User: The target is a DUF6883 domain-containing protein from a Solirubrobacterales bacterium.

Target sequence: MAWPPKIGELLPRAEDAYGVHEKLAGYSLNLDHPGPGKKAEGFARVLAITAEDLAHVAEVLLRGIRTTSVSRVRSAGQYGFHCEVIVPVRGLRDRADRVASVLTAWQIRHDGDPPRLITAYIVSRVE

Starting binder: NRIKRIIEELMREAFELYKAYASGRMSKEELKRRLRALVIRAREVARAYGDDEALAEFIDYIVYDGGFEDIIDEDEELYDFIYSD

Predicted structure:
Amino acid sequence: MAWPPKIGELLPRAEDAYGVHEKLAGYSLNLDHPGPGKKAEGFARVLAITAEDLAHVAEVLLRGIRTTSVSRVRSAGQYGFHCEVIVPVRGLRDRADRVASVLTAWQIRHDGDPPRLITAYIVSRVE
Amino acid sequence: NRIKRIIEELMREAFELYKAYASGRMSKEELKRRLRALVIRAREVARAYGDDEALAEFIDYIVYDGGFEDIIDEDEELYDFIYSD
């Protein structure tokens, strides 16, 4: 496993990724988030995905990062590296014929550490 | 816990900056200057309490969750400043 993480390679220890349910519940799918984060509105509008679909979305993201290569790597100073993986996510219900690209960002503090989810949101492309 | 309260207040200040910028009351350059100042304050608080995780929570909020994503994505110097020492 190479360190630091590299664009075009899989996220190191993707199978051990964590913090996903917590971040989705508290922010990405939370319409009541107190800040300007409109990410939950995007999921609902574009893919018909809401907080009730948390377990489904978590599974799709966790599966997707095991097979989708890292698209961006940035140094995060003492926090190691931030890696972006853009995961295709199919909509639900009346949006089931849509697939959107969901940016997921992961922090890996040290060589050998599992990635922790920082954020997840729809980038503006529907494919 | 006291550092959590301080960090939450800093996030609230960041949201006020976002609202001022989004409504046209603040220029992009002034917003960037204010964001740098907030990060400096967060670093000082984190050092005072010896709590690097509280700092990480705040700077992750600024970069990814606070509404500044596009500004920071186009300004690598600001990103590097936020995650620097």
């Amino acid at each position: 496993m190479a360190w630091p993480p590299k664009i075009g390679e899989l996220l190191p220890r993707a199978e051990d990724a964590y913090g996903v349910h917590e971040k989705l519940a508290g922010y990405s799918l939370n319409l009541d988030h107190p800040g300007p984060g409109k990410k939950a509105e995007g999921f609902a509008r574009v893919l018909a995905i809401t907080a009730e679909d948390l377990a489904h979305v978590a599974e799709v993201l966790l599966r997707g990062i095991r097979t989708t290569s890292v698209s961006r790597v940035r140094s995060a100073g003492q926090y190691g590296f931030h890696c972006e993986v853009i995961v295709p996510v199919r909509g639900l219900r009346d949006r089931a014929d849509r697939v959107a690209s969901v940016l997921t960002a992961w922090q890996i503090r040290h060589d050998g550490d599992p990635p922790r989810l920082i954020t997840a949101y729809i980038v503006s492309r529907v494919e | 816990n006291r550092i959590k309260r301080i960090i939450e207040e800093l996030m609230r200040e960041a949201f006020e900056l976002y609202k001022a910028y989004a409504s046209g009351r603040m220029s992009k350059e002034e917003l960037k200057r204010r964001l740098r100042a907030l990060v400096i304050r967060a670093r000082e608080v984190a050092r005072a309490y010896g709590d690097d995780e509280a700092l990480a929570e705040f700077i992750d909020y600024i970069v990814y969750d606070g509404g500044f994503e596009d500004i920071i994505d186009e300004d690598e110097e600001l990103y590097d400043f936020i995650y620097s020492d």

All structures and outcomes here are computed predictions, with no experimental confirmation.

The first design carries Phe15Leu/Asp73Asn. Binder Phe15 rests on target Gly35 and Pro36, and Asp73 forms a salt bridge with target Arg72. How does it bind compared with the starting binder, our reference?

Expert: It is predicted to bind more weakly. Leu15 keeps only the Pro36 contact, and neutral Asn73 merely grazes target Arg72, Arg74 and Tyr121. Binder Ile59 also leaves target Tyr79. The lost charge pair is a plausible cause, though either mutation could contribute.

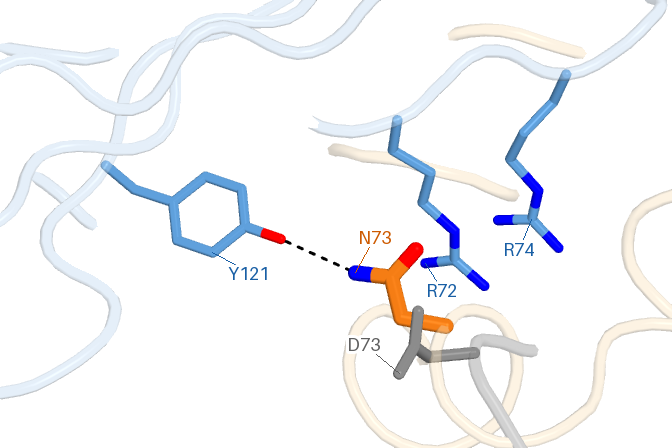
Asp73Asn beside target Arg72, Arg74 and Tyr121, with the old side chain gray, the new one orange and target residues blue. Throughout, dashed lines are the polar contacts of just the one model drawn; the description keeps to bonds found in a majority of the models.

User: Binder Tyr64 hydrogen-bonds to target His82, lies against Ala105, Ile118 and Thr119, and bonds through the backbone to Lys39. If the reference acquires Phe15Trp/Tyr64Phe, which way does binding move?

Expert: Probably nowhere; the prediction stays flat. Phe64 loses the hydrogen bonds but sits against target His82, Ile118 and Thr119, while Trp15 extends to Pro34. Binder Asp60 gains a salt bridge to target Lys23, and Glu53 loses one to Arg109. The ring at 64 may matter more than its hydroxyl.

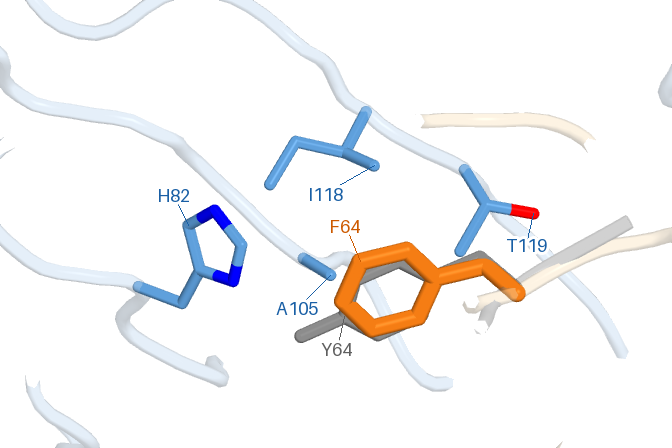
Tyr64Phe with target His82, Ala105, Ile118 and Thr119.

User: Is Phe15Arg/Leu55Val likely to gain or lose affinity? Binder Leu55 only brushes target Gln78 and Tyr79.

Expert: Likely neither; predicted affinity holds. Arg15 trades target Gly35 and Pro36 for Pro34, and Val55 still skims target Tyr79. Position 15 apparently need not be aromatic. The bridge from binder Glu53 to target Arg109 disappears again, so it may be dispensable.

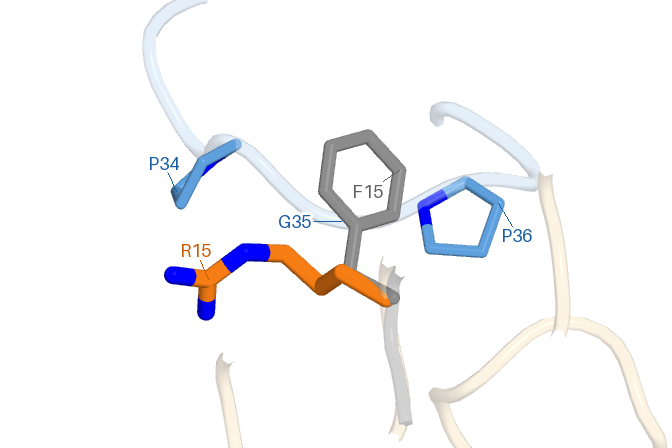
Phe15Arg near target Pro34, Gly35 and Pro36.

User: Binder Tyr18, like Phe15, leans on target Pro36. How should Phe15Met/Tyr18Leu rank against the reference?

Expert: Below it in predicted binding. The binder shifts, with Leu18 covering target Pro34 through Pro36 and Met15 hardly reaching Pro34. New contacts form with target Lys23 and Arg116, but binder Ala56 and Asp60 leave target Tyr79 and Ile118. Removing both rings may unsettle how the binder sits.

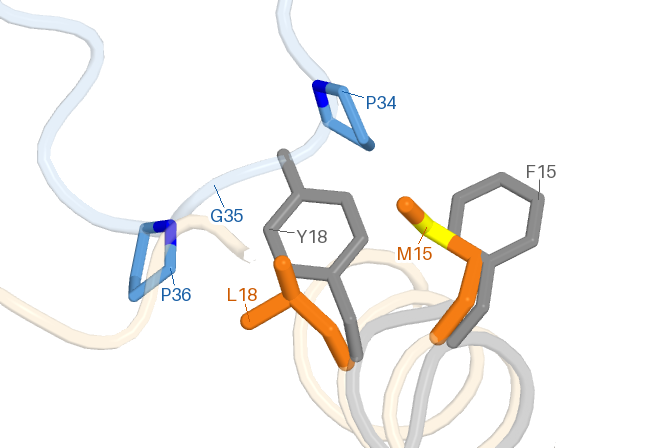
Tyr18Leu and Phe15Met near target Pro34, Gly35 and Pro36, with the old binder laid onto the new pose.

User: Binder Ile59 touches target Tyr79, and Ile72 grazes target Arg74. How does Ile59Val/Ile72Val bind?

Expert: About as the reference does, by prediction. Each valine is a carbon shorter and meets the same partner only lightly, which suggests that close packing by these isoleucines adds little.

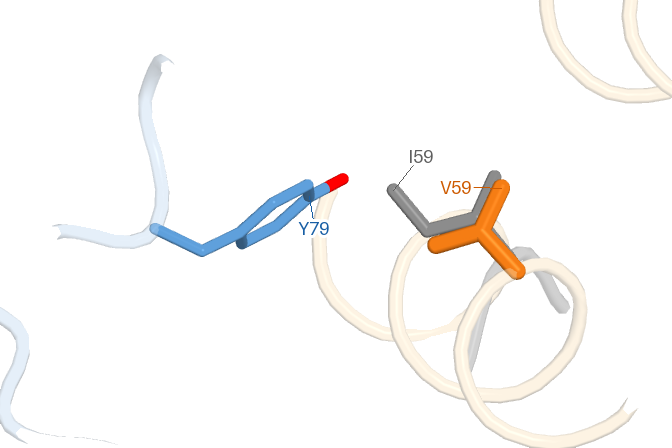
Ile59Val beside target Tyr79.

User: Suppose the reference acquires Tyr18Lys/Gly66Pro. Binder Gly66 lies in a loop, just within reach of Tyr18's partner, target Pro36. Where does binding go?

Expert: Downward, most likely. The predicted placement becomes too uncertain to read contacts from. Lysine removes a ring from Pro36, and proline restricts a loop where glycine allows unusual backbone angles; either could be responsible.

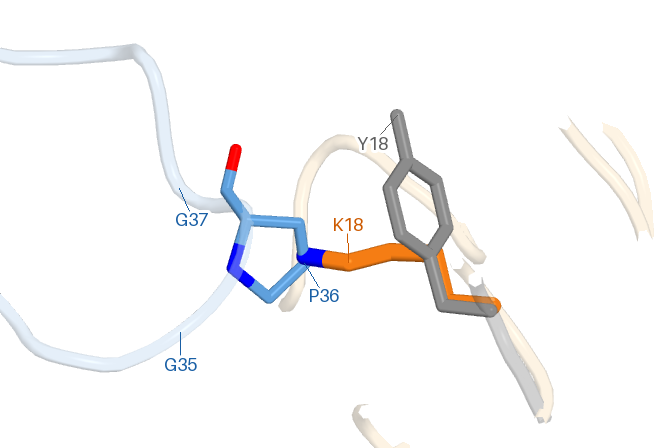
Tyr18Lys near target Gly35, Pro36 and Gly37, with the variant laid onto the earlier design's pose.

User: Binder Gly67 brushes target Pro36. Binder Tyr79 lies against target Arg74 and hydrogen-bonds to the backbone of Ser75. Does Gly67Arg/Tyr79Phe gain or lose affinity?

Expert: Expected affinity holds. Phe79 keeps the Arg74 contact without the hydrogen bond, and Arg67 reaches target Gly35 and Lys38. Contacts grow at target Pro36 and thin at target Tyr79 and Arg109, so gains and losses may cancel.

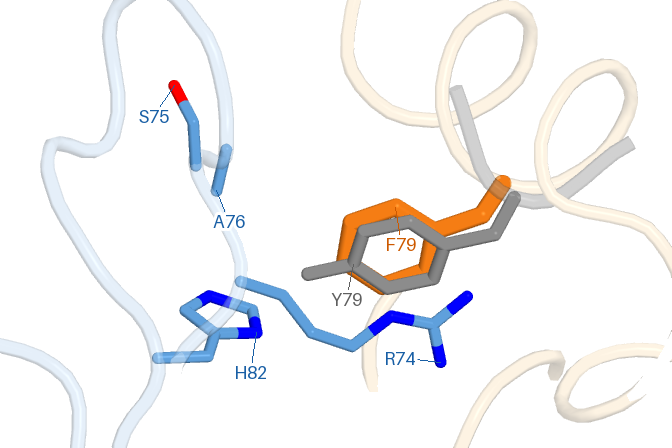
Tyr79Phe with target Arg74, Ser75, Ala76 and His82.

User: Where does Tyr18Val/Glu53Asp rank? It changes the ring on target Pro36 and the acid paired with target Arg109.

Expert: Below the reference, as modelled. Asp53 keeps the salt bridge, but Val18 has no lasting contact with the target, and binder Ile59 leaves target Tyr79. Valine's short reach seems the likelier cause.

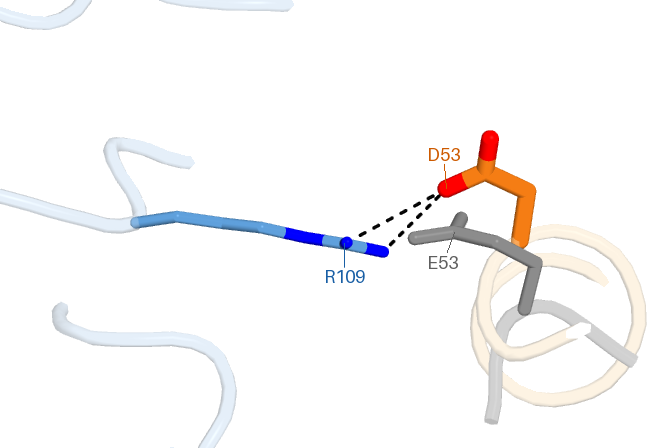
Glu53Asp beside target Arg109.

User: Binder Tyr83 rests against target Ala76 and His82. How does Phe15Tyr/Tyr83Glu bind?

Expert: More weakly than the reference, the prediction says, and with no dependable binding geometry. Tyr15 adds just a hydroxyl, whereas Glu83 replaces a broad ring with a charge. That makes position 83 the stronger suspect, though the pair cannot be separated.

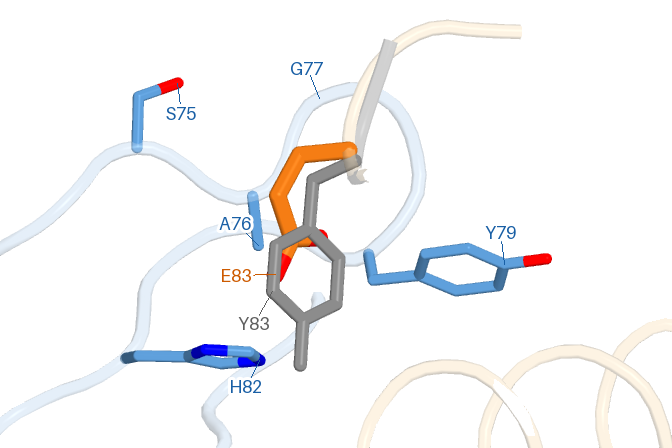
Tyr83Glu near target Ser75, Ala76, Gly77, Tyr79 and His82.

User: Binder Asp52 makes a backbone hydrogen bond to target Tyr79, while Asp60 pairs with target Arg116 and touches Ile118. Which way would Asp52Pro/Asp60Asn move binding?

Expert: Sharply upward in the prediction, and this design becomes the reference. Pro52 keeps the backbone bond, and Asn60 stays on Ile118 without the salt bridge, so new contacts don't explain the gain. Proline may steady the start of the third helix, and a neutral amide may be easier to bury beside Ile118.

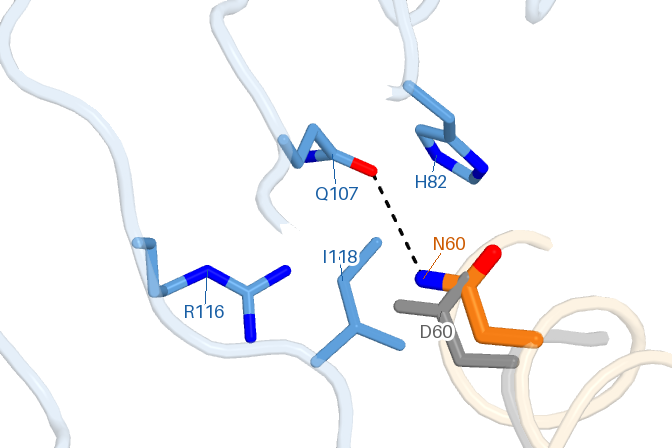
Asp60Asn with target His82, Gln107, Arg116 and Ile118.

User: In this reference, binder Phe15 still meets target Gly35 and Pro36, and Tyr64 meets His82, Ala105, Ile118 and Thr119. Is Phe15Glu/Tyr64Gln likely to gain or lose affinity?

Expert: It is predicted to lose a great deal, and no reliable arrangement emerges. Glutamine can hydrogen-bond but probably cannot cover that patch as tyrosine or phenylalanine does. An acid at 15 may add to the loss.

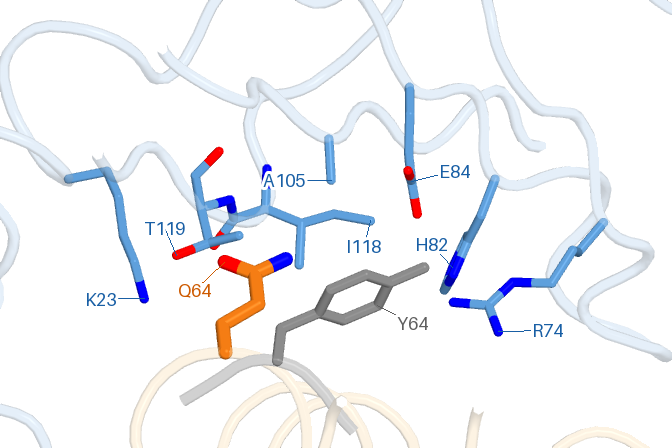
Tyr64Gln near target His82, Ala105, Ile118 and Thr119, with the variant laid onto the earlier design's pose.

User: Binder Asp65 forms a salt bridge with target Lys23 and hydrogen-bonds to Tyr27 and Thr119; Glu53 pairs with target Arg109. How should Glu53Arg/Asp65Pro rank?

Expert: Far below the reference in predicted binding, with the binder's position unresolved. Proline removes a well-connected acid and may distort the helix beside binder Tyr64. Arg53 could also be repelled by target Arg109.

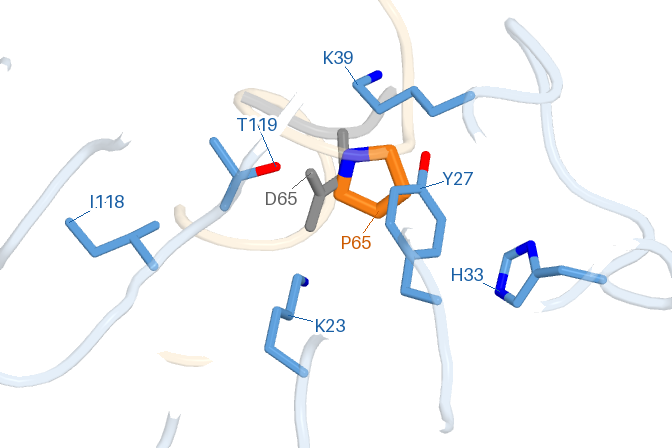
Asp65Pro near target Lys23, Tyr27, Lys39 and Thr119, with the variant laid onto the earlier design's pose.

User: How does Tyr18Trp/Tyr64Ser bind, changing the binder's rings on target Pro36 and on the patch around target Ile118?

Expert: Much more weakly, as computed, and the docking is again uncertain. Serine keeps a hydroxyl but little bulk, which fits the idea that position 64 needs a ring. The share due to Trp18 is unknown.

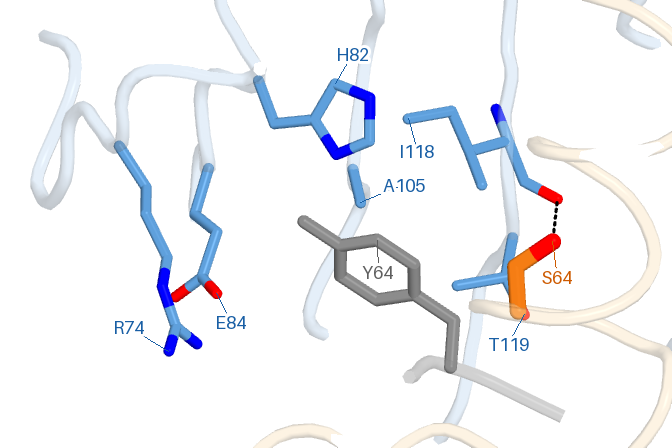
Tyr64Ser with target His82, Ala105, Ile118 and Thr119.

User: Binder Glu13 has no regular partner on the target, and Ala56 touches target Tyr79. Where would Glu13Arg/Ala56Asn take binding?

Expert: Upward, according to the prediction, making this the new reference. Asn56 stays against target Tyr79 and adds a hydrogen bond to Gln107, whose amide can both donate and accept. That bond is a plausible reason, although Arg13, still out of contact, could help indirectly.

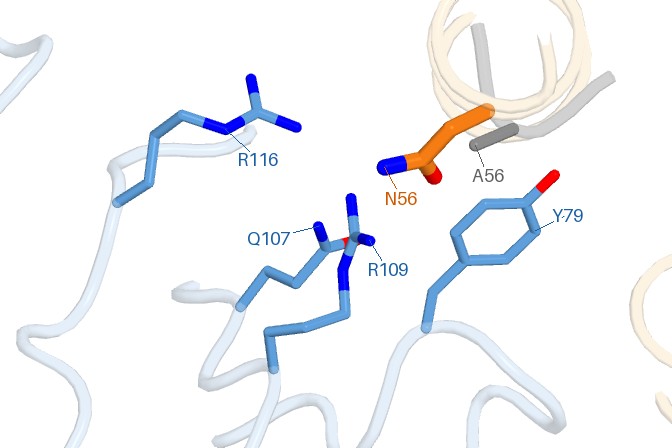
Ala56Asn with target Tyr79, Gln107, Arg109 and Arg116.

User: Does Val45Ala/Ile72Phe gain or lose affinity? Binder Val45 is off the interface, and Ile72 only skims target Arg74.

Expert: It is predicted to gain, and it takes over as the reference. Ala45 remains out of contact, while Phe72 makes a backbone hydrogen bond to Arg74. Binder Asn60 now bonds to target Gln107, though Asp73 comes near the like-charged target Glu84. Neither new side chain grips the target, so repacking within the binder may be responsible.

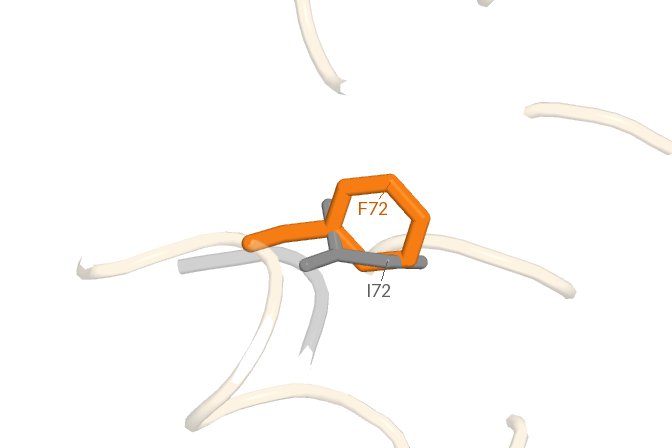
Ile72Phe, with no target residue close enough to be drawn.

User: Binder Asn60 now meets target Gln107 and Ile118, and Glu53 still pairs with Arg109. Where does Glu53Lys/Asn60Asp rank?

Expert: Far below the reference in predicted binding. Lys53 loses touch with the target. Asp60 stays on Ile118 and trades Gln107 for a salt bridge with Arg116, to which binder Asn56 also bonds. The result fits a preference for a neutral residue at 60, but a positive charge near target Arg109 could also explain it.

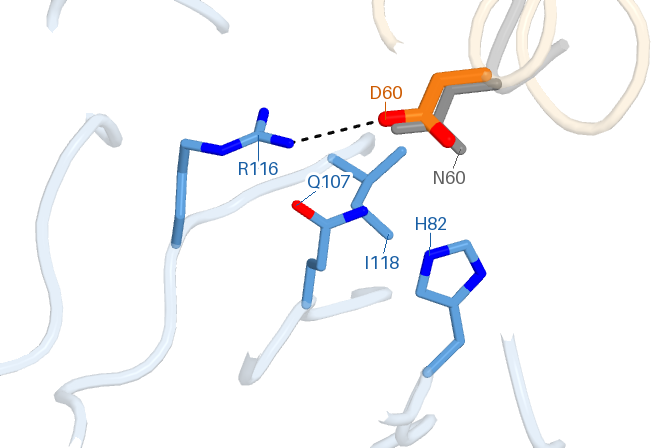
Asn60Asp with target His82, Gln107, Arg116 and Ile118.

User: Neither binder Asn1 nor Asp80 keeps any hold on the target. How does Asn1Ser/Asp80Asn bind?

Expert: Much as the reference does, in the model. Both new residues stay clear of the target, which probably explains why these mild polar swaps make little difference.

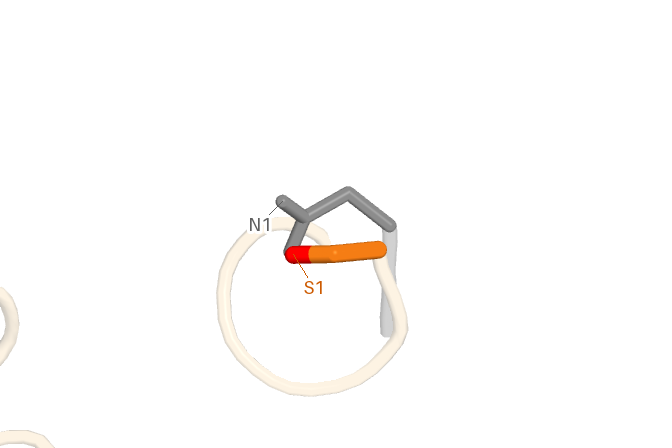
Asn1Ser, with no target residue near enough to show.

User: Binder Ile6 is off the interface, and Glu53 pairs with target Arg109. If the reference acquires Ile6Lys/Glu53Asp, which way does binding move?

Expert: Probably nowhere; the prediction is level and the reference stays. Lys6 makes no lasting contact, and Asp53 preserves the bridge. Either acid seems to serve, which further implicates Val18 in the predicted loss for Tyr18Val/Glu53Asp.

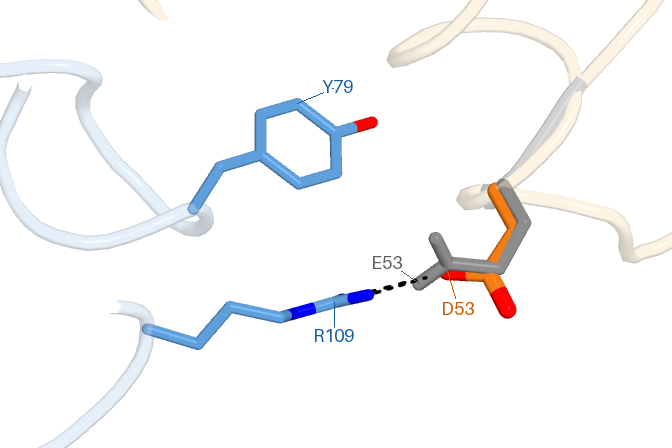
Glu53Asp with target Tyr79 and Arg109.

User: Which design is best overall, and what does this target want from a binder?

Expert: The best carries Glu13Arg/Val45Ala/Asp52Pro/Ala56Asn/Asp60Asn/Ile72Phe. Its modelled interface is confident, and its predicted binding is far better than the starting binder's.

Final sequence: NRIKRIIEELMRRAFELYKAYASGRMSKEELKRRLRALVIRAREAARAYGDPEALNEFINYIVYDGGFEDIFDEDEELYDFIYSD

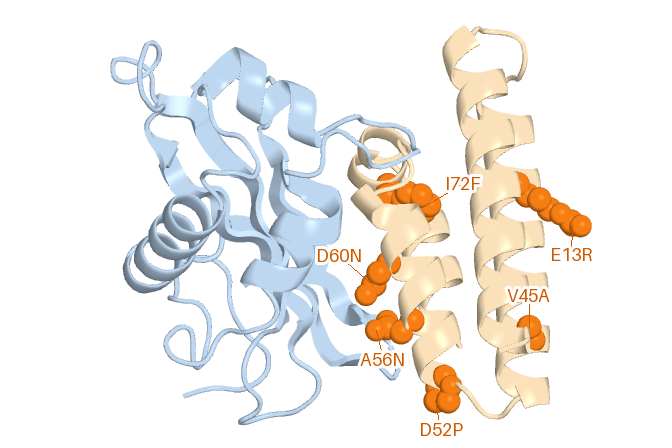
The final complex, with the target pale blue, the binder pale orange and side chains that differ from the start as orange spheres.

The predictions favor an interface centered on the binder's third helix. Position 64 suits an aromatic ring against target His82, Ile118 and Thr119, and Asp65 supplies an acid for target Lys23 and Lys39. Neutral amides at 56 and 60 hydrogen-bond to target Gln107, with proline at 52 and either acid at 53 facing target Arg109.

Around that center, they favor keeping binder Tyr18 on target Pro36, a ring at 79 on target Arg74, and Tyr83 on target Ala76 and His82. Binder Glu69 and Asp73 pair with target Lys39 and Arg72. Phe72 arrives with Ala45 and may help through the fold, while positions 15, 55 and 59 tolerate some change.

The predictions argue against small or flexible polar residues at 64, proline at 65 or 66, a positive charge at 53, replacing Tyr18, and an acid at 60 or 83. Every mutation comes paired with another, so these preferences remain inferences.